# Side-chain swaps in a minibinder against KhpA

## The starting design

The starting design is a helical minibinder of 84 residues, set against KhpA, an RNA-binding protein from Bdellovibrio.

Target sequence: MNDMESYKGFKEENRIKGDDINADEYREEIRQLIEKVVRFLVDQPETVTVTTYVGPKTTVYRVNCAKDNLGQVIGAQGKTIMGLRAVVHAMTARNGIRSIVEIPV

Starting binder: SLFLSGEELVKAIKDPELKKKFKKAAKDAEKSMLKMYKILKKDPDDWSDEEKKELKKLKKLFYKAHDNMLKYWNQEMELQRKAQ

Here is the predicted structure of the unmutated complex.
């Protein structure tokens, strides 16, 4: 017996039509991934939030944090952000989503 | 603040060997982030001692992969600078 096959059929029947809902769920999973990982990397995790802006062609993950933590998120010459951007790109591109990671200054 | 996307970062590397090394380091960084997230999704009160140790190891692995990415990026930027 494979309950996952039955569950998928029932789930799709109950969803609003279109793939946009699946993409939104995936975008939220990526937002949470970024937020939790960045919080783990900095000294004051409670100051970190990540918000998602879905543009016409690009999804923006905006990383907000207190000024005192900004250096830990950006790193020396973007050290931390370069790795984060590369990973988020690799994950989202495999799912057809063009993304960027932004840190407001 | 305007920064290159991850796709733009890989495309900016023209040297084939540096691009290959950069992509491998990026995959290593991705693996460490995904493994961290698997633990970090859980309530911290539910983390085992082994998971706490694993998080410390994964953080180090992530930074090592990132240091390699930065190294190959800087080597490529130097090659491009000399070619000007």
């Amino acid at each position: 017996m494979n309950d996952m096959e039955s569950y998928k059929g029932f789930k799709e029947e109950n969803r609003i039509k279109g793939d946009d809902i699946n993409a939104d769920e995936y975008r939220e999973e990526i937002r949470q991934l970024i937020e939790k990982v960045v919080r783990f990397l900095v000294d004051q995790p409670e100051t970190v939030t990540v918000t998602t802006y879905v543009g016409p062609k690009t999804t923006v993950y905006r990383v907000n944090c207190a000024k005192d933590n900004l250096g830990q998120v950006i790193g020396a010459q973007g050290k931390t952000i370069m790795g984060l951007r590369a990973v988020v790109h690799a994950m989202t591109a495999r799912n057809g989503i063009r993304s960027i990671v932004e840190i407001p200054v | 603040s305007l920064f290159l996307s991850g796709e733009e970062l890989v495309k900016a590397i023209k040297d084939p060997e540096l691009k290959k090394k950069f992509k491998k380091a990026a995959k290593d960084a991705e693996k460490s982030m995904l493994k961290m997230y698997k633990i970090l999704k859980k309530d911290p009160d539910d983390w085992s001692d082994e998971e706490k140790k694993e998080l410390k190891k994964l953080k180090k692995l992530f930074y090592k992969a990132h240091d390699n990415m930065l190294k190959y990026w800087n080597q490529e930027m130097e090659l491009q600078r000399k070619a000007q």

All structures, and all gains and losses in binding described here, are computed estimates, not measurements.

The binder's second and third helices form most of the interface. Its Met33, Met36, Leu40, Leu55 and Phe62 cover a nonpolar patch that includes target Leu33, Val37, Phe40 and Leu41. Binder Tyr37 and Lys41 reach target Glu29, while binder His66 and Trp73 lie along the target stretch from Lys79 to Gly83.

## Phe62His

Computed binding goes down sharply with Phe62His, in helix 3. The phenylalanine rests on target Leu41 and Gly83, whereas the variant cannot be placed reliably. A smaller, more polar ring probably suits this greasy surface poorly.

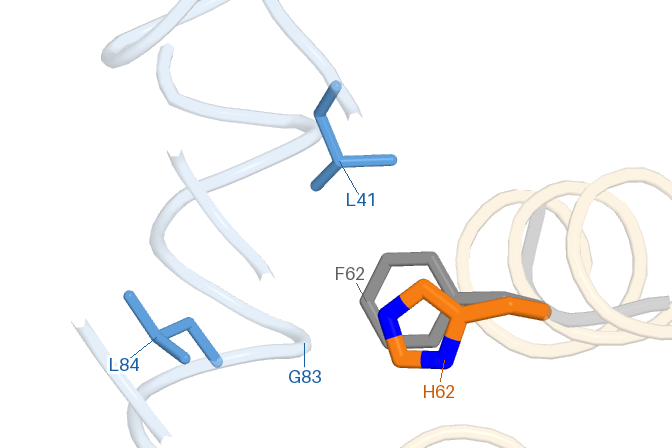
Phe62His overlaid on the earlier pose near target Leu41, Gly83 and Leu84, with the old side chain gray, the new one orange and target residues blue. Each close-up shows one of several predicted models, with close polar atoms joined by dashes; some don't hold up in repeat predictions, and the text doesn't count them.

## Leu40Glu and Leu55Tyr

With Leu40Glu and Leu55Tyr, predicted affinity is far lower than at the start. Both leucines touch target Phe40, and binder Leu40 also meets target Lys36 and Val37. No dependable pose emerges. Burying a charge or crowding in a ring could each be responsible.

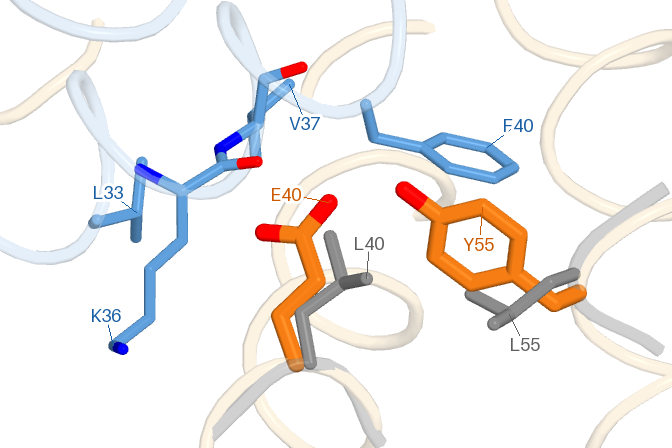
Leu40Glu and Leu55Tyr overlaid on the earlier pose, by target Lys36, Val37 and Phe40.

## Phe3Leu and Glu30His

Predicted affinity decreases when Phe3Leu accompanies Glu30His. In the binder's opening loop, leucine only grazes target Arg85, where phenylalanine lay against it. In helix 2, histidine still touches target Val87 but loses glutamate's salt bridge to target Arg94. Either loss may matter.

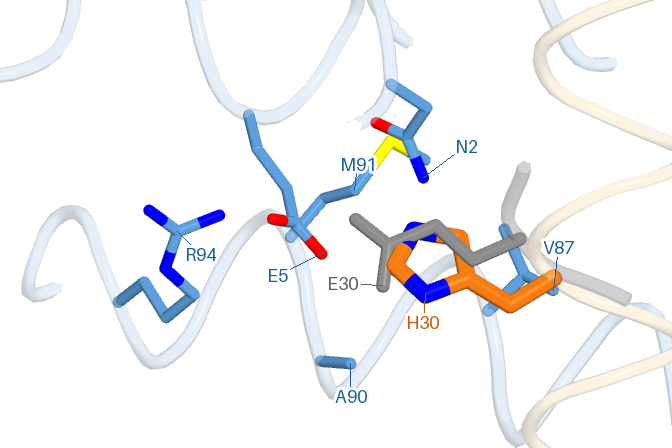
Glu30His beside target Val87, Met91 and Arg94.

## Tyr37Phe

Tyr37Phe, in helix 2, sends computed binding steeply down. Tyrosine lies against target Leu33 and Lys36 and hydrogen-bonds to target Glu29. Removing just its hydroxyl leaves the binder's placement uncertain, suggesting that this bond helps anchor the helix.

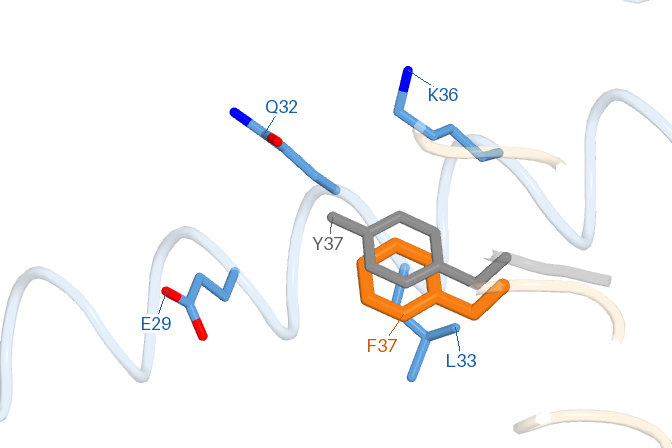
Tyr37Phe with target Glu29, Gln32, Leu33 and Lys36.

## Tyr37Leu and Leu55Trp

The variant carrying Tyr37Leu and Leu55Trp has much lower predicted affinity. Leucine cannot reproduce the hydrogen bond to target Glu29, and tryptophan may be too bulky beside target Phe40. Without a trustworthy pose, both explanations remain tentative.

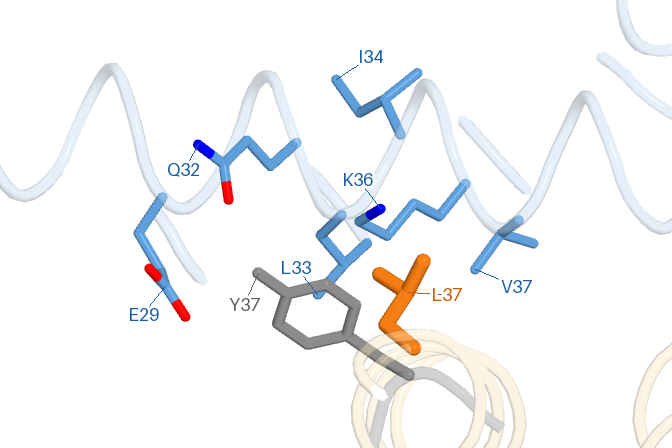
Tyr37Leu overlaid on the earlier pose near target Glu29, Leu33 and Lys36.

## Met36Gln

Met36Gln brings a large decrease in predicted affinity. This helix 2 position keeps touching target Phe40 and adds target Val37, while binder Lys59 gains a hydrogen bond to that phenylalanine's backbone. However, binder Tyr37 and Lys41 lose their polar links to target Glu29. A polar amide on the nonpolar patch may disturb how the helix sits.

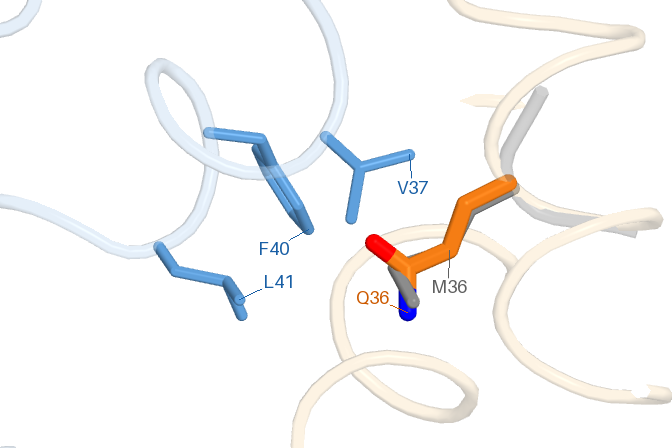
Met36Gln near target Val37, Phe40 and Leu41, with the old binder overlaid on the new pose.

## Leu40Ile and Trp73Tyr

Computed binding goes down with Leu40Ile and Trp73Tyr. Each position keeps its target partners: Lys36, Val37 and Phe40 for isoleucine, Met82 for tyrosine. Yet the links to target Glu29 disappear again, so even conservative changes of shape seem to have effects further along the interface.

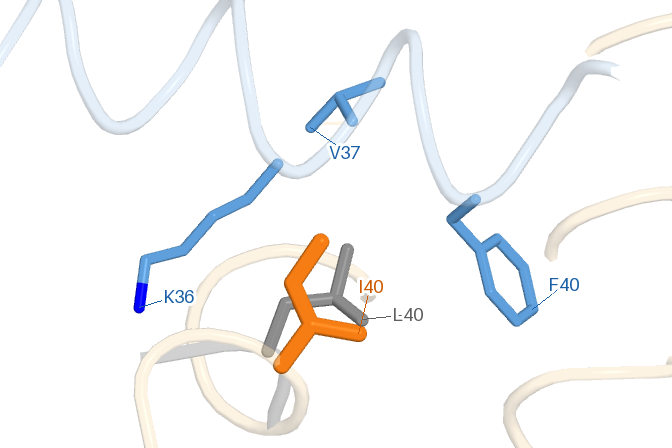
Leu40Ile by target Lys36, Val37 and Phe40, with the old binder overlaid on the new pose.

## Leu4Met and Leu70His

With Leu4Met and Leu70His, predicted affinity increases greatly. Binder loop position 4 only brushes target Arg85, before and after. In helix 3, Leu70 hardly reaches target Lys79 and Met82, whereas histidine settles against both and against target Gln77. Its polar ring plausibly suits this partly polar edge.

Among other adjustments, binder Glu7 gains a salt bridge to target Arg98, and binder Met33 leaves target Val87. Neither swap can be credited alone, and both carry forward in the best design so far.

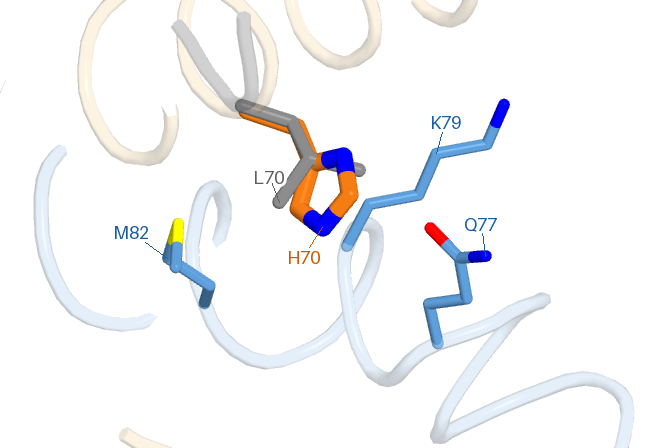
Leu70His with target Gln77, Lys79 and Met82.

## Phe3Gln and Glu30Asp

Against this new reference, Phe3Gln with Glu30Asp gives far lower predicted affinity. Binder Phe3 now only skims target Arg85, while binder Glu30 touches target Val87 and Met91 and pairs with target Arg94. Aspartate keeps the charge but may lack the reach, though the variant yields no reliable pose to confirm this.

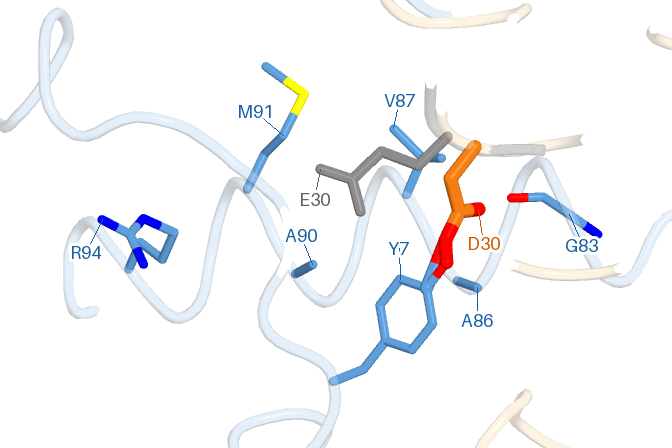
Glu30Asp near target Val87, Met91 and Arg94.

## Lys24Asp

Computed binding goes up with Lys24Asp, in helix 2. Neither side chain makes lasting contact with the target, so direct contacts do not explain the gain. Elsewhere, binder Met33 trades target Ile34 for Val87, and binder Phe62 reaches target Thr80, so the charge reversal may act indirectly. The swap joins Leu4Met and Leu70His in the best design so far.

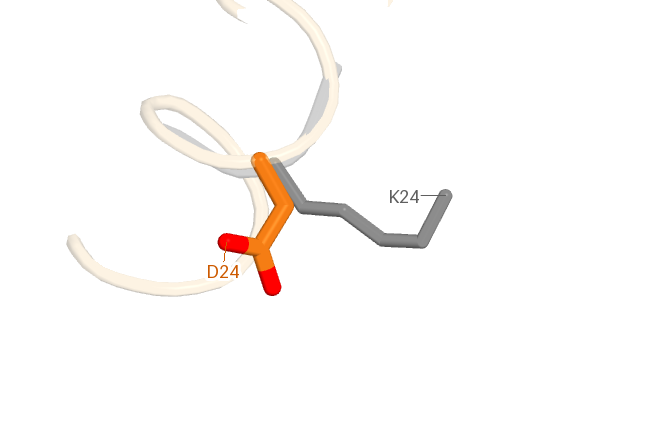
Lys24Asp, with no target residue near enough to draw.

## Tyr37Phe and Trp73Phe

Pairing Tyr37Phe with Trp73Phe lowers predicted affinity. Binder Phe73 still meets target Met82, and binder Phe37 keeps tyrosine's packing but not the hydrogen bonds it now makes to target Glu29 and Gln32. This again points to the hydroxyl, although the smaller ring at 73 may contribute.

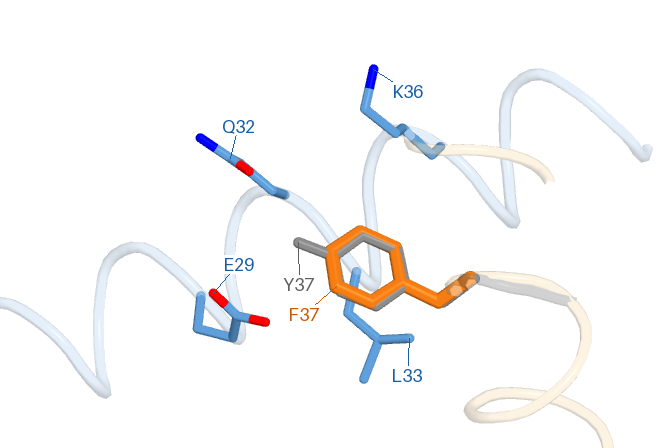
Tyr37Phe against target Glu29, Gln32, Leu33 and Lys36.

## Tyr37Met and Lys41Glu

Predicted affinity decreases steeply with Tyr37Met and Lys41Glu. Both positions let go of target Glu29, and the binder shifts: methionine moves toward target Val87 and Met91, and glutamate toward target Tyr7 and Phe10. Losing the hydroxyl while turning a salt bridge into a repulsion could explain the move.

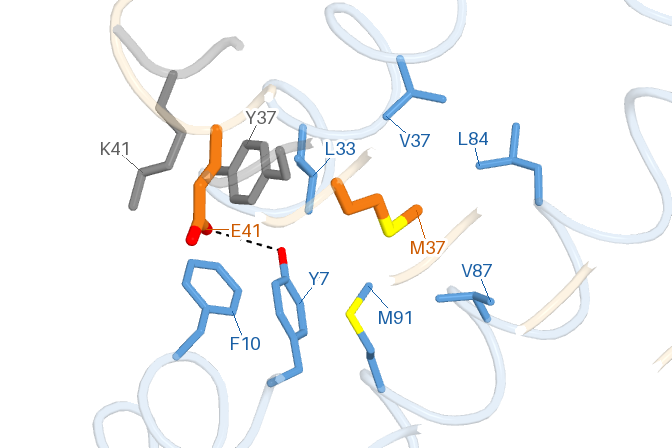
Tyr37Met and Lys41Glu with target Tyr7, Phe10, Val87 and Met91.

## Leu9Tyr

For Leu9Tyr, in helix 1, computed binding goes down a long way. Tyrosine retains leucine's contact with target Met82 and adds target Arg85, but binder Met33 and Phe62 lose target Val87 and Thr80, respectively. The larger ring may nudge the main helices out of position.

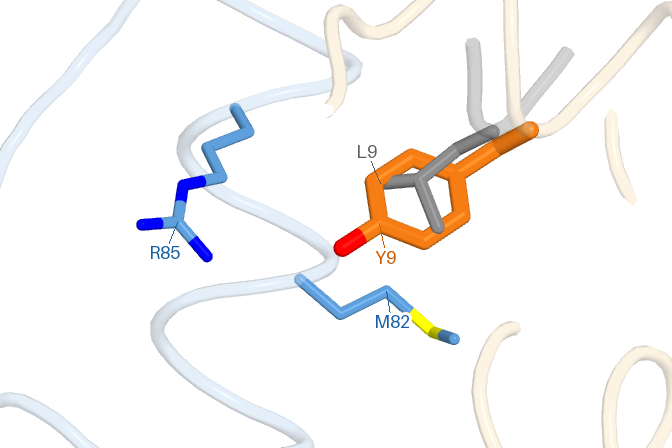
Leu9Tyr beside target Met82 and Arg85.

## His70Asn

His70Asn makes predicted affinity much lower. Histidine spans target Gln77, Lys79 and Met82, while asparagine touches only the lysine. Polarity alone appears insufficient here, and the ring's breadth probably matters.

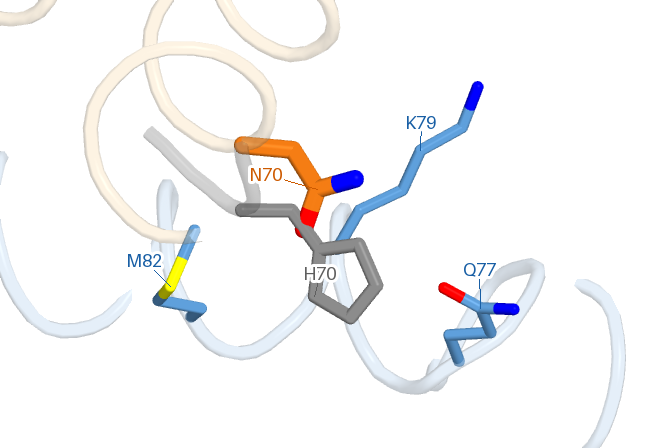
His70Asn with target Gln77, Lys79 and Met82.

## Tyr37Gln and Lys41His

A large decrease in predicted affinity follows Tyr37Gln with Lys41His, and the pose becomes uncertain. Glutamine lacks the ring that lies on target Leu33 and Lys36. Histidine, short and mostly neutral, is probably a poor replacement for lysine opposite target Glu29.

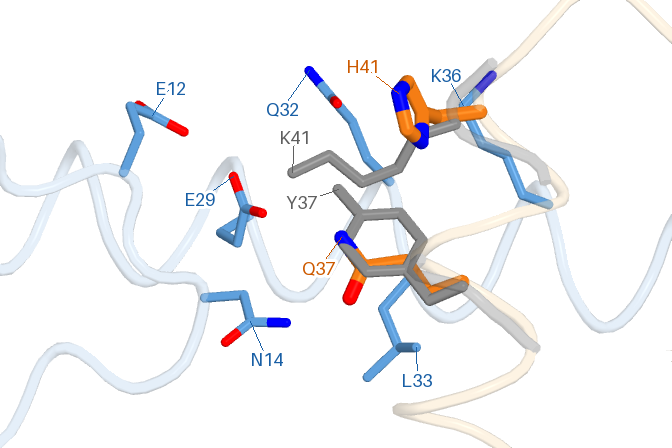
Tyr37Gln and Lys41His overlaid on the earlier pose near target Glu29, Gln32, Leu33 and Lys36.

## His66Trp

Computed binding goes down with His66Trp, in helix 3. In the best design so far, histidine hydrogen-bonds to the backbone of target Thr80 and Leu84. Tryptophan adds contact with target Leu41 but forfeits those bonds, and binder Met33 loses target Leu33 and Leu84. Extra bulk apparently does not compensate.

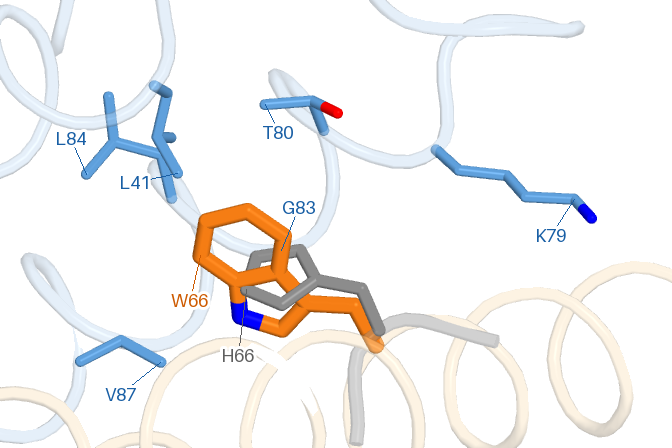
His66Trp among target Leu41, Thr80, Gly83 and Leu84.

## His66Asp

Predicted affinity is lower with His66Asp. Aspartate touches target Lys79 and bonds to the target backbone at Gly83 instead of Thr80 and Leu84. Binder Phe62 meanwhile loses target Leu41 and Thr80, suggesting that histidine also supports the packing around it.

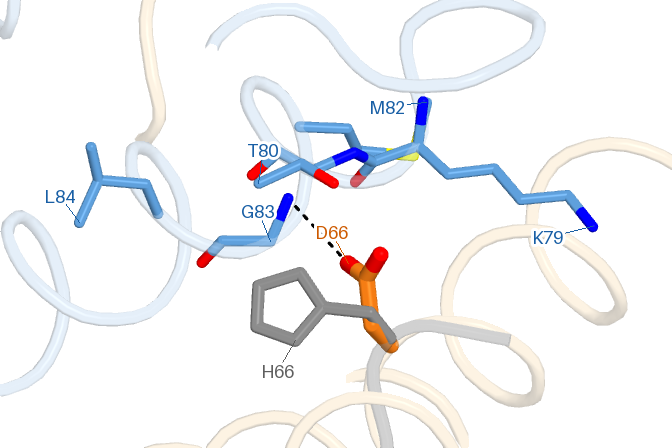
His66Asp among target Lys79, Thr80, Gly83 and Leu84.

## What KhpA wants from a binder

The best design overall carries Leu4Met, Lys24Asp and Leu70His. Its predicted affinity is far higher than the starting design's, and its interface is modelled with confidence.

Final binder: SLFMSGEELVKAIKDPELKKKFKDAAKDAEKSMLKMYKILKKDPDDWSDEEKKELKKLKKLFYKAHDNMHKYWNQEMELQRKAQ

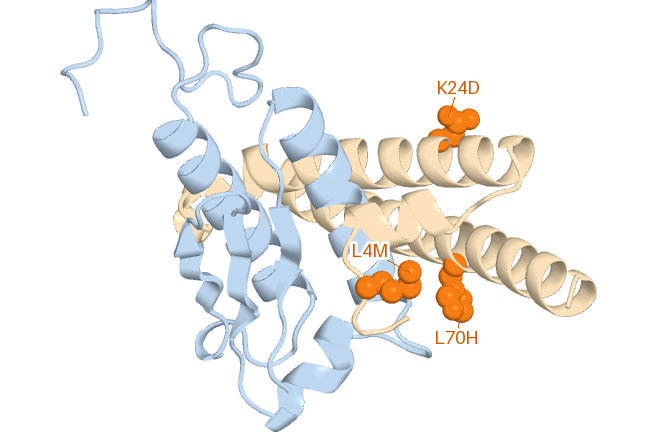
The final complex, with the target pale blue, the binder pale orange and the side chains from Leu4Met, Lys24Asp and Leu70His as orange spheres.

The predictions favor a nonpolar center over target Val37, Phe40 and Leu41, supplied by binder Met36 and Phe62 and, on evidence from paired swaps, Leu40 and Leu55.

Around it, they favor closely fitted polar groups. Binder Tyr37 offers a ring and a hydroxyl to target Glu29 and Gln32, binder His66 bonds to the target backbone, and binder His70 spans target Gln77, Lys79 and Met82. The salt bridges from binder Lys41 to target Glu29 and from binder Glu30 to target Arg94 look worth keeping, though neither position is changed alone. Away from the interface, aspartate is preferred to lysine at binder position 24.

The predictions argue against polar side chains in the center, extra bulk at binder positions 9 and 66, and small polar substitutes for either histidine. A swap that adds a local contact can still lower predicted affinity, so its effects across the whole interface need checking.